Nanobody swaps against the terminase small subunit

Target, the terminase small subunit (possibly one domain of it): MNDVQGWVEAEHIQSEPVTGRMRAHVLEAIEAADHLEITDDAAVELALQLAEIIDNARDSGDPAAFEKTSFGPMPTLHKVLTSLGLNPEGRQKLNLDSGEDNDEW

Starting nanobody (residues numbered sequentially along the chain): QVQLVESGGGSVQAGGSLRLSCAASGSVIRLNTAGWYRQAPGKQRELVAAIGTFGTTKYADFVKGRFTISRDNAKNTVYLQMNSLKPEDTAVYYCKARIRYSETTVAKEDYWGQGTQVTVSS

Here is the predicted structure of the unmutated complex.
Amino acid sequence: MNDVQGWVEAEHIQSEPVTGRMRAHVLEAIEAADHLEITDDAAVELALQLAEIIDNARDSGDPAAFEKTSFGPMPTLHKVLTSLGLNPEGRQKLNLDSGEDNDEW
Amino acid sequence: QVQLVESGGGSVQAGGSLRLSCAASGSVIRLNTAGWYRQAPGKQRELVAAIGTFGTTKYADFVKGRFTISRDNAKNTVYLQMNSLKPEDTAVYYCKARIRYSETTVAKEDYWGQGTQVTVSS
Repeated sequence: MNDVQGWVEAEHIQSEPVTGRMRAHVLEAIEAADHLEITDDAAVELALQLAEIIDNARDSGDPAAFEKTSFGPMPTLHKVLTSLGLNPEGRQKLNLDSGEDNDEW
Repeated sequence: QVQLVESGGGSVQAGGSLRLSCAASGSVIRLNTAGWYRQAPGKQRELVAAIGTFGTTKYADFVKGRFTISRDNAKNTVYLQMNSLKPEDTAVYYCKARIRYSETTVAKEDYWGQGTQVTVSS
């Protein structure tokens, strides 16, 4: 079995630093995802709000505020992304990558 | 509401080329993954090629470098350039696209075209 049927990556984006980095990455994941449904809209909004909290703390210039995001917003964002299938663990749990070699998408 | 319209099919001699187009119209916010399936008489519909939202591509093994899928997001259109056609490529070719149809939801829906006939004669 060889990998000729797999997805071929496109050279698409040169990364540039931006403010609001976590929220921007969550938005990119949402945009790329094919599997989200209307009943996911509330969880998506939660993910964006959590990302914004993390970004605001990072940008505040207060290291203690940013450190505190490790106790609530960061682990919660991880759980929400996982439940939405928007990270590797979530994609595996939802079987989103299992069809990599099949004839469907 | 969304419609996919295929064009570019027809009859061609073996070794020839055809270019299929699939244009999405209606309430189209964004084309996500899109691609082409084909179905010959008496056979199951099979994937030919797909292209992701950001341009990643996937081809069935039988394509063997003869077909190229591409997209033009400004026109909401997906193309299949088919070269070195063989009689075995004779089939109805269907466009399929996953489309975000509204600004108010992240949901995407699958849409199919009605198909376009490709006939390759020896």

All structures and binding outcomes here are computed predictions, and none has been measured.

1. The first mutant changes the nanobody's Phe54 to Trp and Thr57 to Gly, both in CDR2. Phe54 rests against target Ala32, while Thr57 has no lasting contact. Computed binding is essentially unchanged, so the starting design remains the current lead. Trp54 meets the same alanine, which probably offers little extra surface to a larger ring.

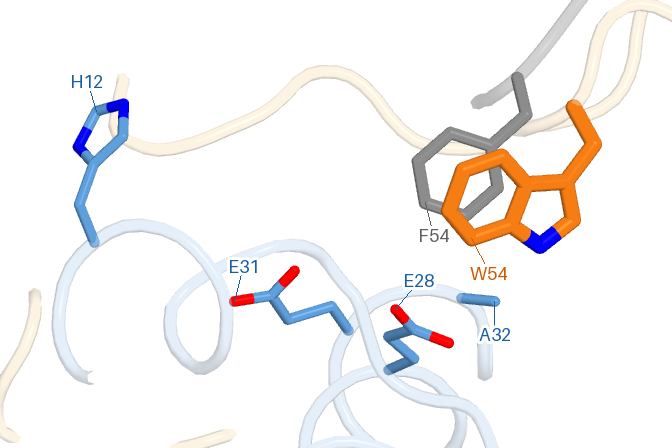
Phe54 to Trp near target Glu28, Glu31 and Ala32, with the old side chain gray, the new one orange and target residues blue. Dashes in these pictures mark polar contacts in a single prediction; a bond that most other predictions lack is treated as absent in the text.

2. Next come Arg30 to Thr in CDR1 and Gly55 to Ser in CDR2. Arg30 forms a salt bridge with target Glu31, and Gly55 grazes target Ala10. The mutant performs about like the current lead in silico and is set aside. Thr30 only brushes Glu31, so the salt bridge appears dispensable.

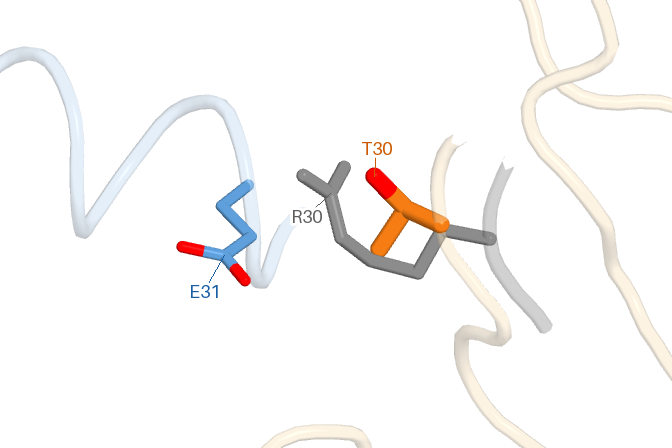
Arg30 to Thr beside target Glu31.

3. This mutant pairs Gly52 to Ser in CDR2 with Lys108 to Val in CDR3. Gly52 makes no regular contact, whereas Lys108 hydrogen-bonds to the backbone of target Ile30 and Ala33. Computed binding goes up, and this becomes the current lead. Val108 lies against target Asp34 and forms a backbone-to-backbone hydrogen bond with target Leu36, while Ser52 stays clear. Valine favors an extended backbone and may steady that pairing, though the swaps are not tested separately and hydrogen bonds also shift elsewhere.

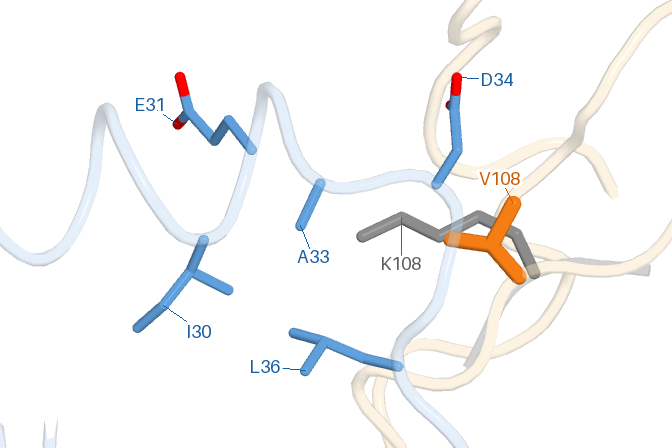
Lys108 to Val among target Ile30, Ala33, Asp34 and Leu36.

4. Two CDR2 swaps follow, Ala50 to Gly and Lys58 to Arg. Ala50 sits against Trp105, the target's last residue, and Lys58 touches target Asn102 and bonds to the backbone of Asp101 and Glu104. The mutant underperforms the current lead in silico. Gly50 hardly reaches the tryptophan, and Arg58 bonds to the backbone of target Glu100 instead. Removing the alanine's methyl group may leave the ring less well supported.

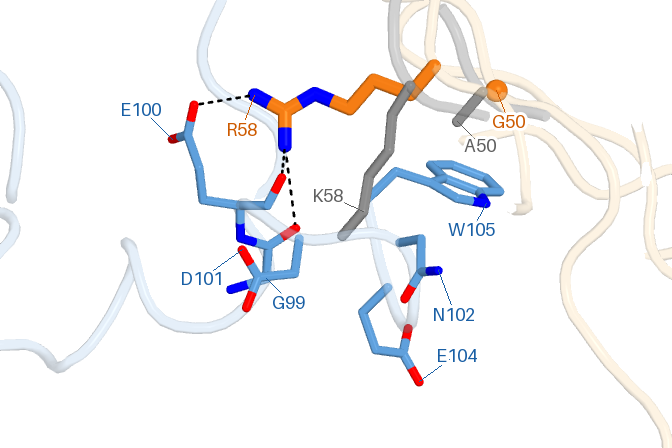
Lys58 to Arg and Ala50 to Gly along target Glu100, Asp101, Asn102, Glu104 and Trp105.

5. Here the swaps are Thr33 to Asp in CDR1 and Phe54 to Arg. Thr33 hydrogen-bonds to target Asp34 through both side chain and backbone and touches Trp105, while Phe54 covers target Ala32. Computed binding drops sharply, and no reliable pose emerges. A carboxylate facing Asp34 would likely be repelled, although losing the ring at 54 may also matter.

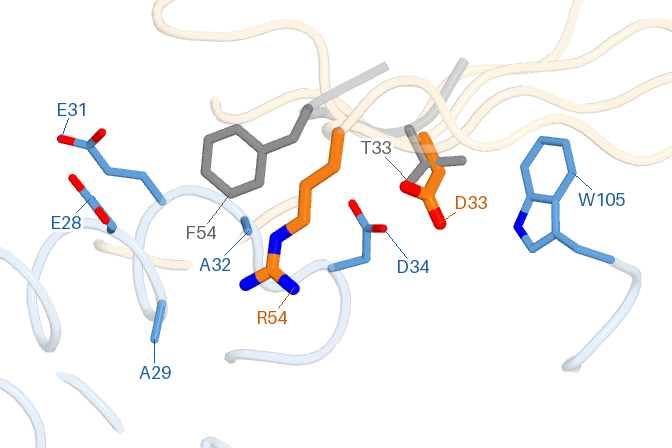
Thr33 to Asp and Phe54 to Arg near target Ala32, Asp34 and Trp105.

6. In CDR1, the mutant changes Arg30 to Gln and Asn32 to Glu. Arg30 contacts target Glu31, and Asn32 hydrogen-bonds to target Asp34 and the backbone of Glu31 and Ala33. It falls far behind the current lead in silico, with its placement uncertain. Since position 30 tolerated threonine, Glu32 is the likelier cause: it cannot donate hydrogen bonds as the amide does, and it brings negative charge to an acidic patch.

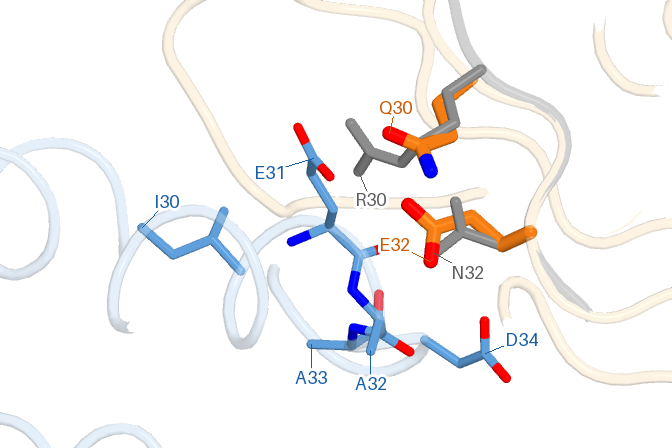
Asn32 to Glu and Arg30 to Gln, overlaid on the earlier pose, near target Glu31, Ala33 and Asp34.

7. The CDR3 swaps are Thr105 to Tyr and Val108 to Phe. The nanobody's Thr105 hydrogen-bonds to target Asp41, and Val108 meets target Asp34 and Leu36. Computed binding goes down steeply, leaving no trustworthy complex. Either ring could be too bulky where this loop runs close along the target.

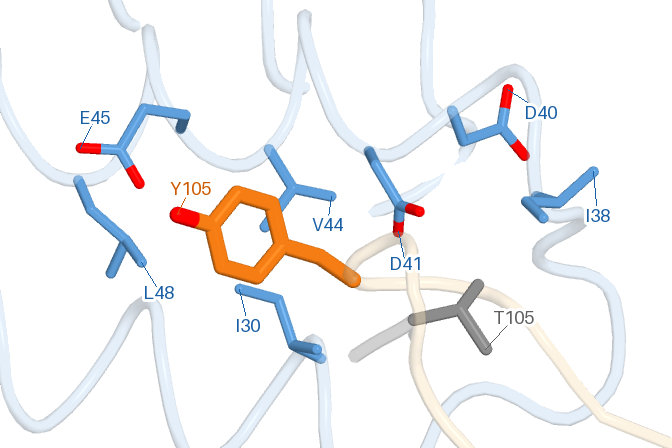
Thr105 to Tyr, overlaid on the earlier pose, near target Ile38, Asp41 and Val44.

8. This mutant combines Tyr59 to Asn in CDR2 with Thr105 to Ile. Tyr59 stays off the target, while Thr105 bonds to target Asp41. It badly underperforms in silico and cannot be placed with confidence. Isoleucine keeps threonine's branched shape but lacks its hydroxyl, so the missing hydrogen bond is a plausible cause.

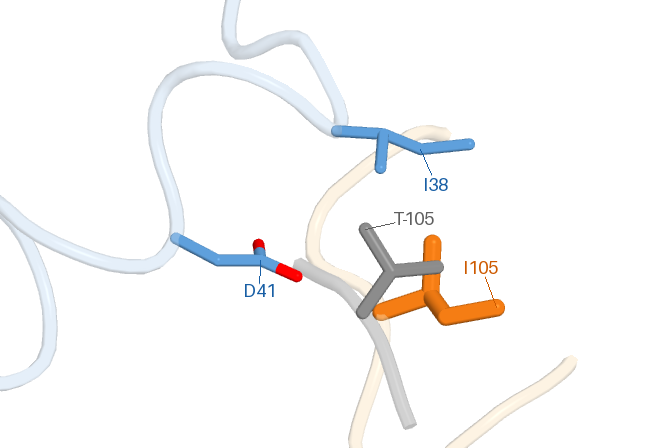
Thr105 to Ile beside target Ile38 and Asp41.

9. The next swaps are Gly35 to Asn in CDR1 and Val106 to Thr in CDR3. Gly35 skims target Trp105, and Val106 nestles among target Ile30, Leu36 and Val44, its backbone bonded to Asp41. Computed binding goes down by a wide margin. Thr106 keeps the backbone bond but packs only against Ile30, suggesting that a hydroxyl suits this nonpolar patch poorly. Asn35 may also disturb the target's tail, as the nanobody's Lys96 loses its packing against Trp105.

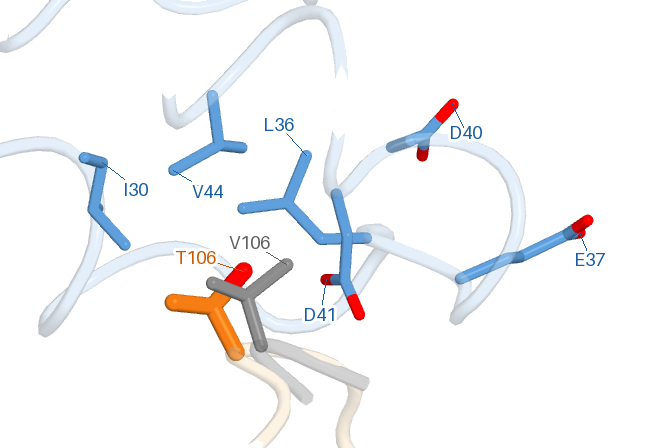
Val106 to Thr among target Ile30, Leu36, Asp41 and Val44.

10. Ala34 to Thr in CDR1 comes with Thr105 to Leu. The nanobody's Ala34 lightly touches target Trp105, and Thr105 bonds to target Asp41. In silico the mutant underperforms heavily, with no dependable pose. Leucine also lacks a hydroxyl for Asp41, though added bulk at 34 could contribute.

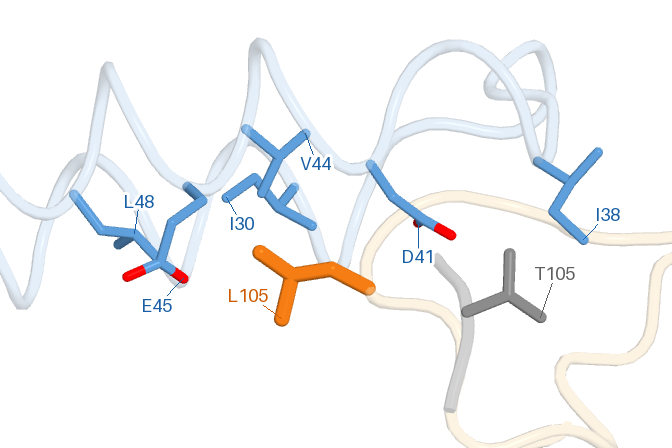
Thr105 to Leu, overlaid on the earlier pose, near target Ile38, Asp41 and Val44.

11. This mutant changes Ala50 to Met and Lys58 to Ile. Ala50 supports target Trp105, and Lys58 bonds to the backbone of the target's tail. Computed binding plunges, and the complex is left unresolved. Methionine may fill space the tryptophan needs, while isoleucine removes a positive charge beside an acidic stretch.

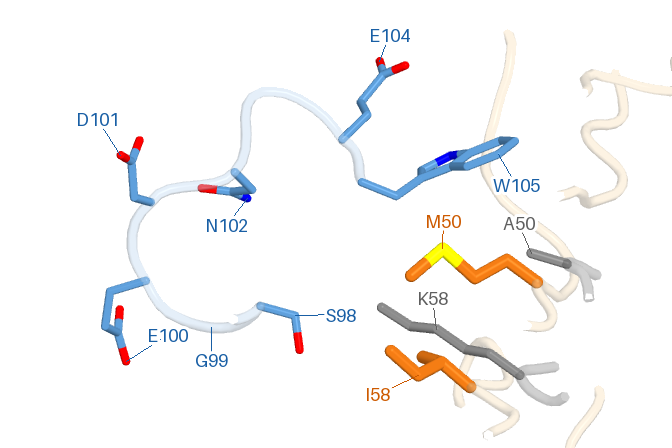
Lys58 to Ile and Ala50 to Met near target Asp101, Asn102, Glu104 and Trp105.

12. Both swaps lie in CDR3: Tyr101 to Pro and Thr105 to Ser. Tyr101 has no persistent contact, and Thr105 bonds to target Asp41. Computed binding goes down. Ser105 keeps the hydrogen bond and Pro101 stays off the target, so the contacts do not explain the decline. The retained pose does fit the idea that a small hydroxyl side chain helps at 105.

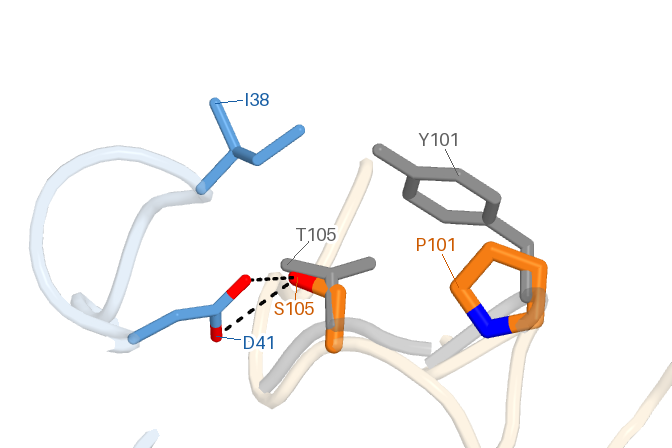
Thr105 to Ser and Tyr101 to Pro, with target Ile38 and Asp41.

13. Here Phe54 to Tyr joins Val108 to Asn. Phe54 leans on target Ala32, and Val108 lies along target Asp34 and Leu36. The mutant does far worse than the current lead in silico, and its pose is unreliable. Position 54 accepted tryptophan, so suspicion leans toward Asn108, which favors an extended backbone less than valine does. The tyrosine hydroxyl cannot be ruled out.

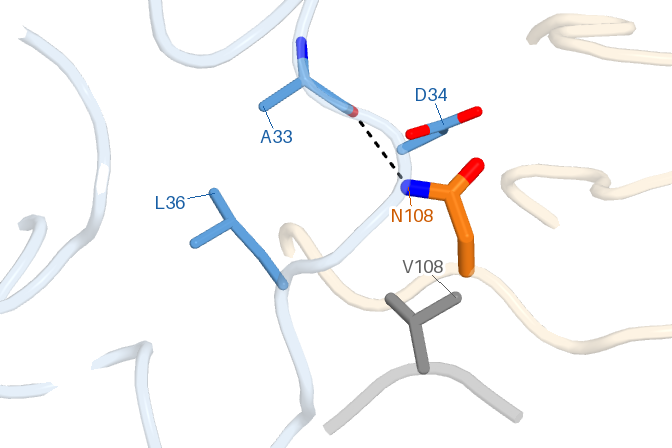
Val108 to Asn beside target Ala33, Asp34 and Leu36.

14. The swaps are Ser52 to Ala and Tyr59 to Leu, at CDR2 positions with no regular target contact. The mutant outperforms the current lead in silico and replaces it. Neither new residue engages the target. The nanobody's Lys96 gains a hydrogen bond to the backbone of target Trp105, while Lys58 loses its bonds to the tail. Any benefit seems indirect, perhaps through how the tail settles.

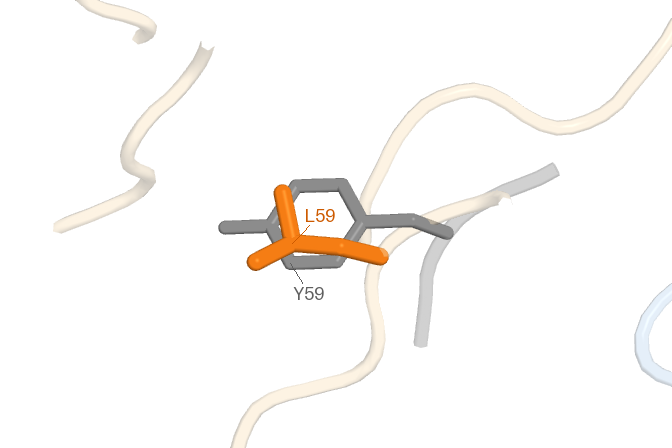
Tyr59 to Leu, with no target residue close enough to be drawn.

15. This mutant carries Asn32 to Arg and Lys58 to Leu. Asn32 bonds to target Glu31, Ala33 and Asp34, whereas Lys58 now only grazes target Asn102. Computed binding falls a long way, and no credible pose remains. Arginine complements the local charge but is probably too long to reproduce asparagine's close hydrogen bonds. Losing the lysine's charge may add to the cost.

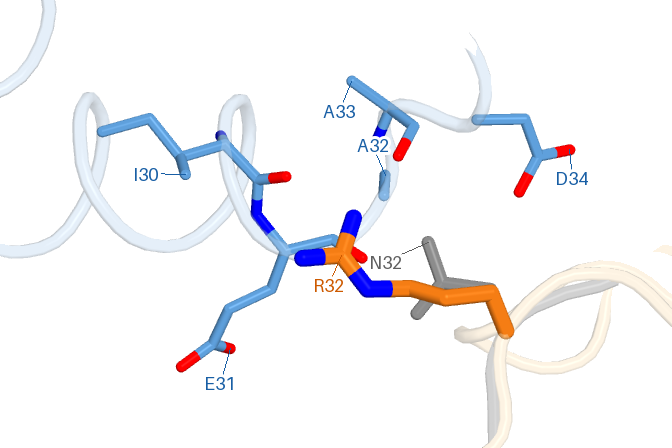
Asn32 to Arg, overlaid on the earlier pose, near target Glu31, Ala33 and Asp34.

16. Next are Thr33 to Ser and Ala50 to Thr. Both old residues touch target Trp105, and Thr33 also hydrogen-bonds to target Asp34. Computed binding goes up, making this mutant the current lead. Ser33 preserves those contacts and Thr50 still meets the tryptophan, although the nanobody's Arg98 loses a bond to its backbone. Trimming one side chain while enlarging the other may fit the ring better, but the contacts do not show which swap helps.

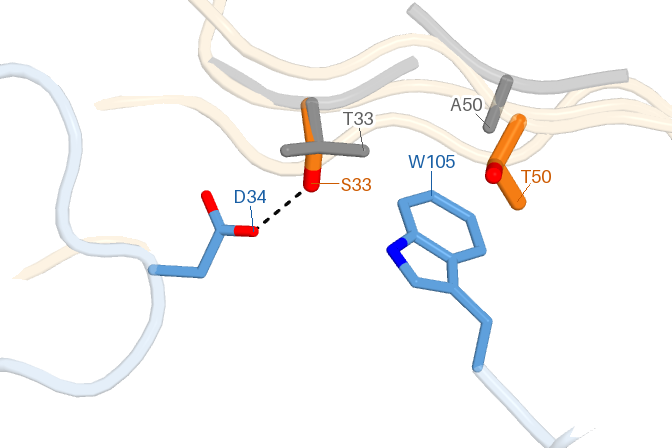
Thr33 to Ser and Ala50 to Thr beside target Asp34 and Trp105.

17. In CDR1, the swaps are Asn32 to Tyr and Ala34 to Tyr. Asn32 holds target Glu31, Ala33 and Asp34, and the nanobody's Ala34 brushes target Trp105. The mutant underperforms severely in silico, without a convincing pose. Two large rings probably crowd this region, and the amide's hydrogen bonds are forfeited.

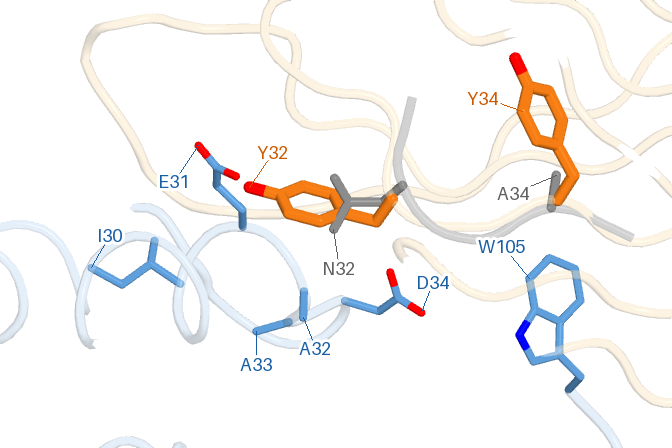
Asn32 to Tyr and Ala34 to Tyr, overlaid on the earlier pose, near target Glu31, Asp34 and Trp105.

18. This mutant changes Thr105 to Val and Val106 to Ala. Thr105 bonds to target Asp41 and now also touches Ile38, while Val106 packs against target Ile30, Leu36, Asp41 and Val44. Computed binding is far lower, and the placement is uncertain. One swap replaces a hydroxyl with a methyl group and the other strips away nonpolar surface, so either could loosen the loop's hold.

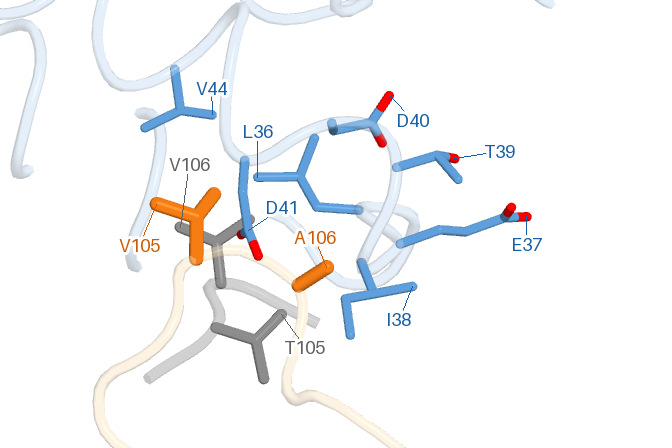
Val106 to Ala and Thr105 to Val, overlaid on the earlier pose, near target Leu36, Ile38, Asp41 and Val44.

19. Asn32 to His is paired with Thr105 to Met. Asn32 bonds to target Glu31, Ala33 and Asp34, and Thr105 contacts target Ile38 and Asp41. In silico the mutant trails the current lead by a large margin and yields no reliable pose. Histidine likely cannot match the amide's geometry, and methionine offers Asp41 no hydroxyl.

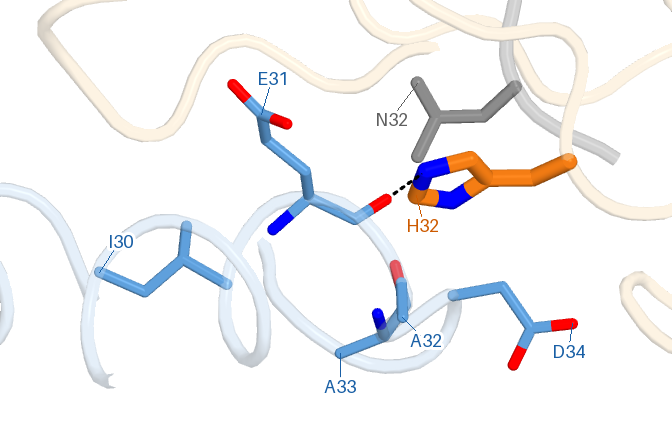
Asn32 to His near target Glu31, Ala33 and Asp34.

The best design is mutant 16, which differs from the start by Thr33 to Ser, Ala50 to Thr, Gly52 to Ala, Tyr59 to Leu and Lys108 to Val. It far outperforms the starting nanobody in silico, with moderate confidence in the predicted interface.

Final nanobody: QVQLVESGGGSVQAGGSLRLSCAASGSVIRLNSAGWYRQAPGKQRELVATIATFGTTKLADFVKGRFTISRDNAKNTVYLQMNSLKPEDTAVYYCKARIRYSETTVAVEDYWGQGTQVTVSS

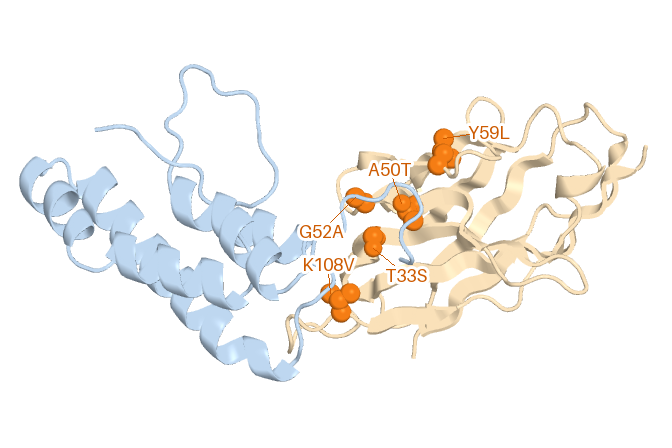
The final complex, with the target pale blue, the nanobody pale orange and side chains that differ from the start as orange spheres.

The predictions favor a nanobody that holds three parts of this target. Around target Glu31 to Asp34, they favor short, neutral hydrogen-bond donors, Asn32 and Ser33, backed by a salt bridge from Arg98 to Asp34 and by Phe54 against target Ala32. Along target Leu36 to Val44, they favor a small hydroxyl side chain at 105 for Asp41, nonpolar Val106 and Ala107 for packing, and Val108 pairing with the Leu36 backbone. The target's terminal Trp105 is cradled by the nanobody's Ser33, Tyr37, Leu47, Thr50, Lys96 and Arg98, with a small side chain at 50 preferred over glycine or methionine.

Because every swap comes with a partner, these preferences are inferences. The predictions argue against replacing Asn32, putting acids opposite target Asp34, removing the hydroxyl at 105, making position 106 smaller or more polar, and bringing large rings into close-fitting positions.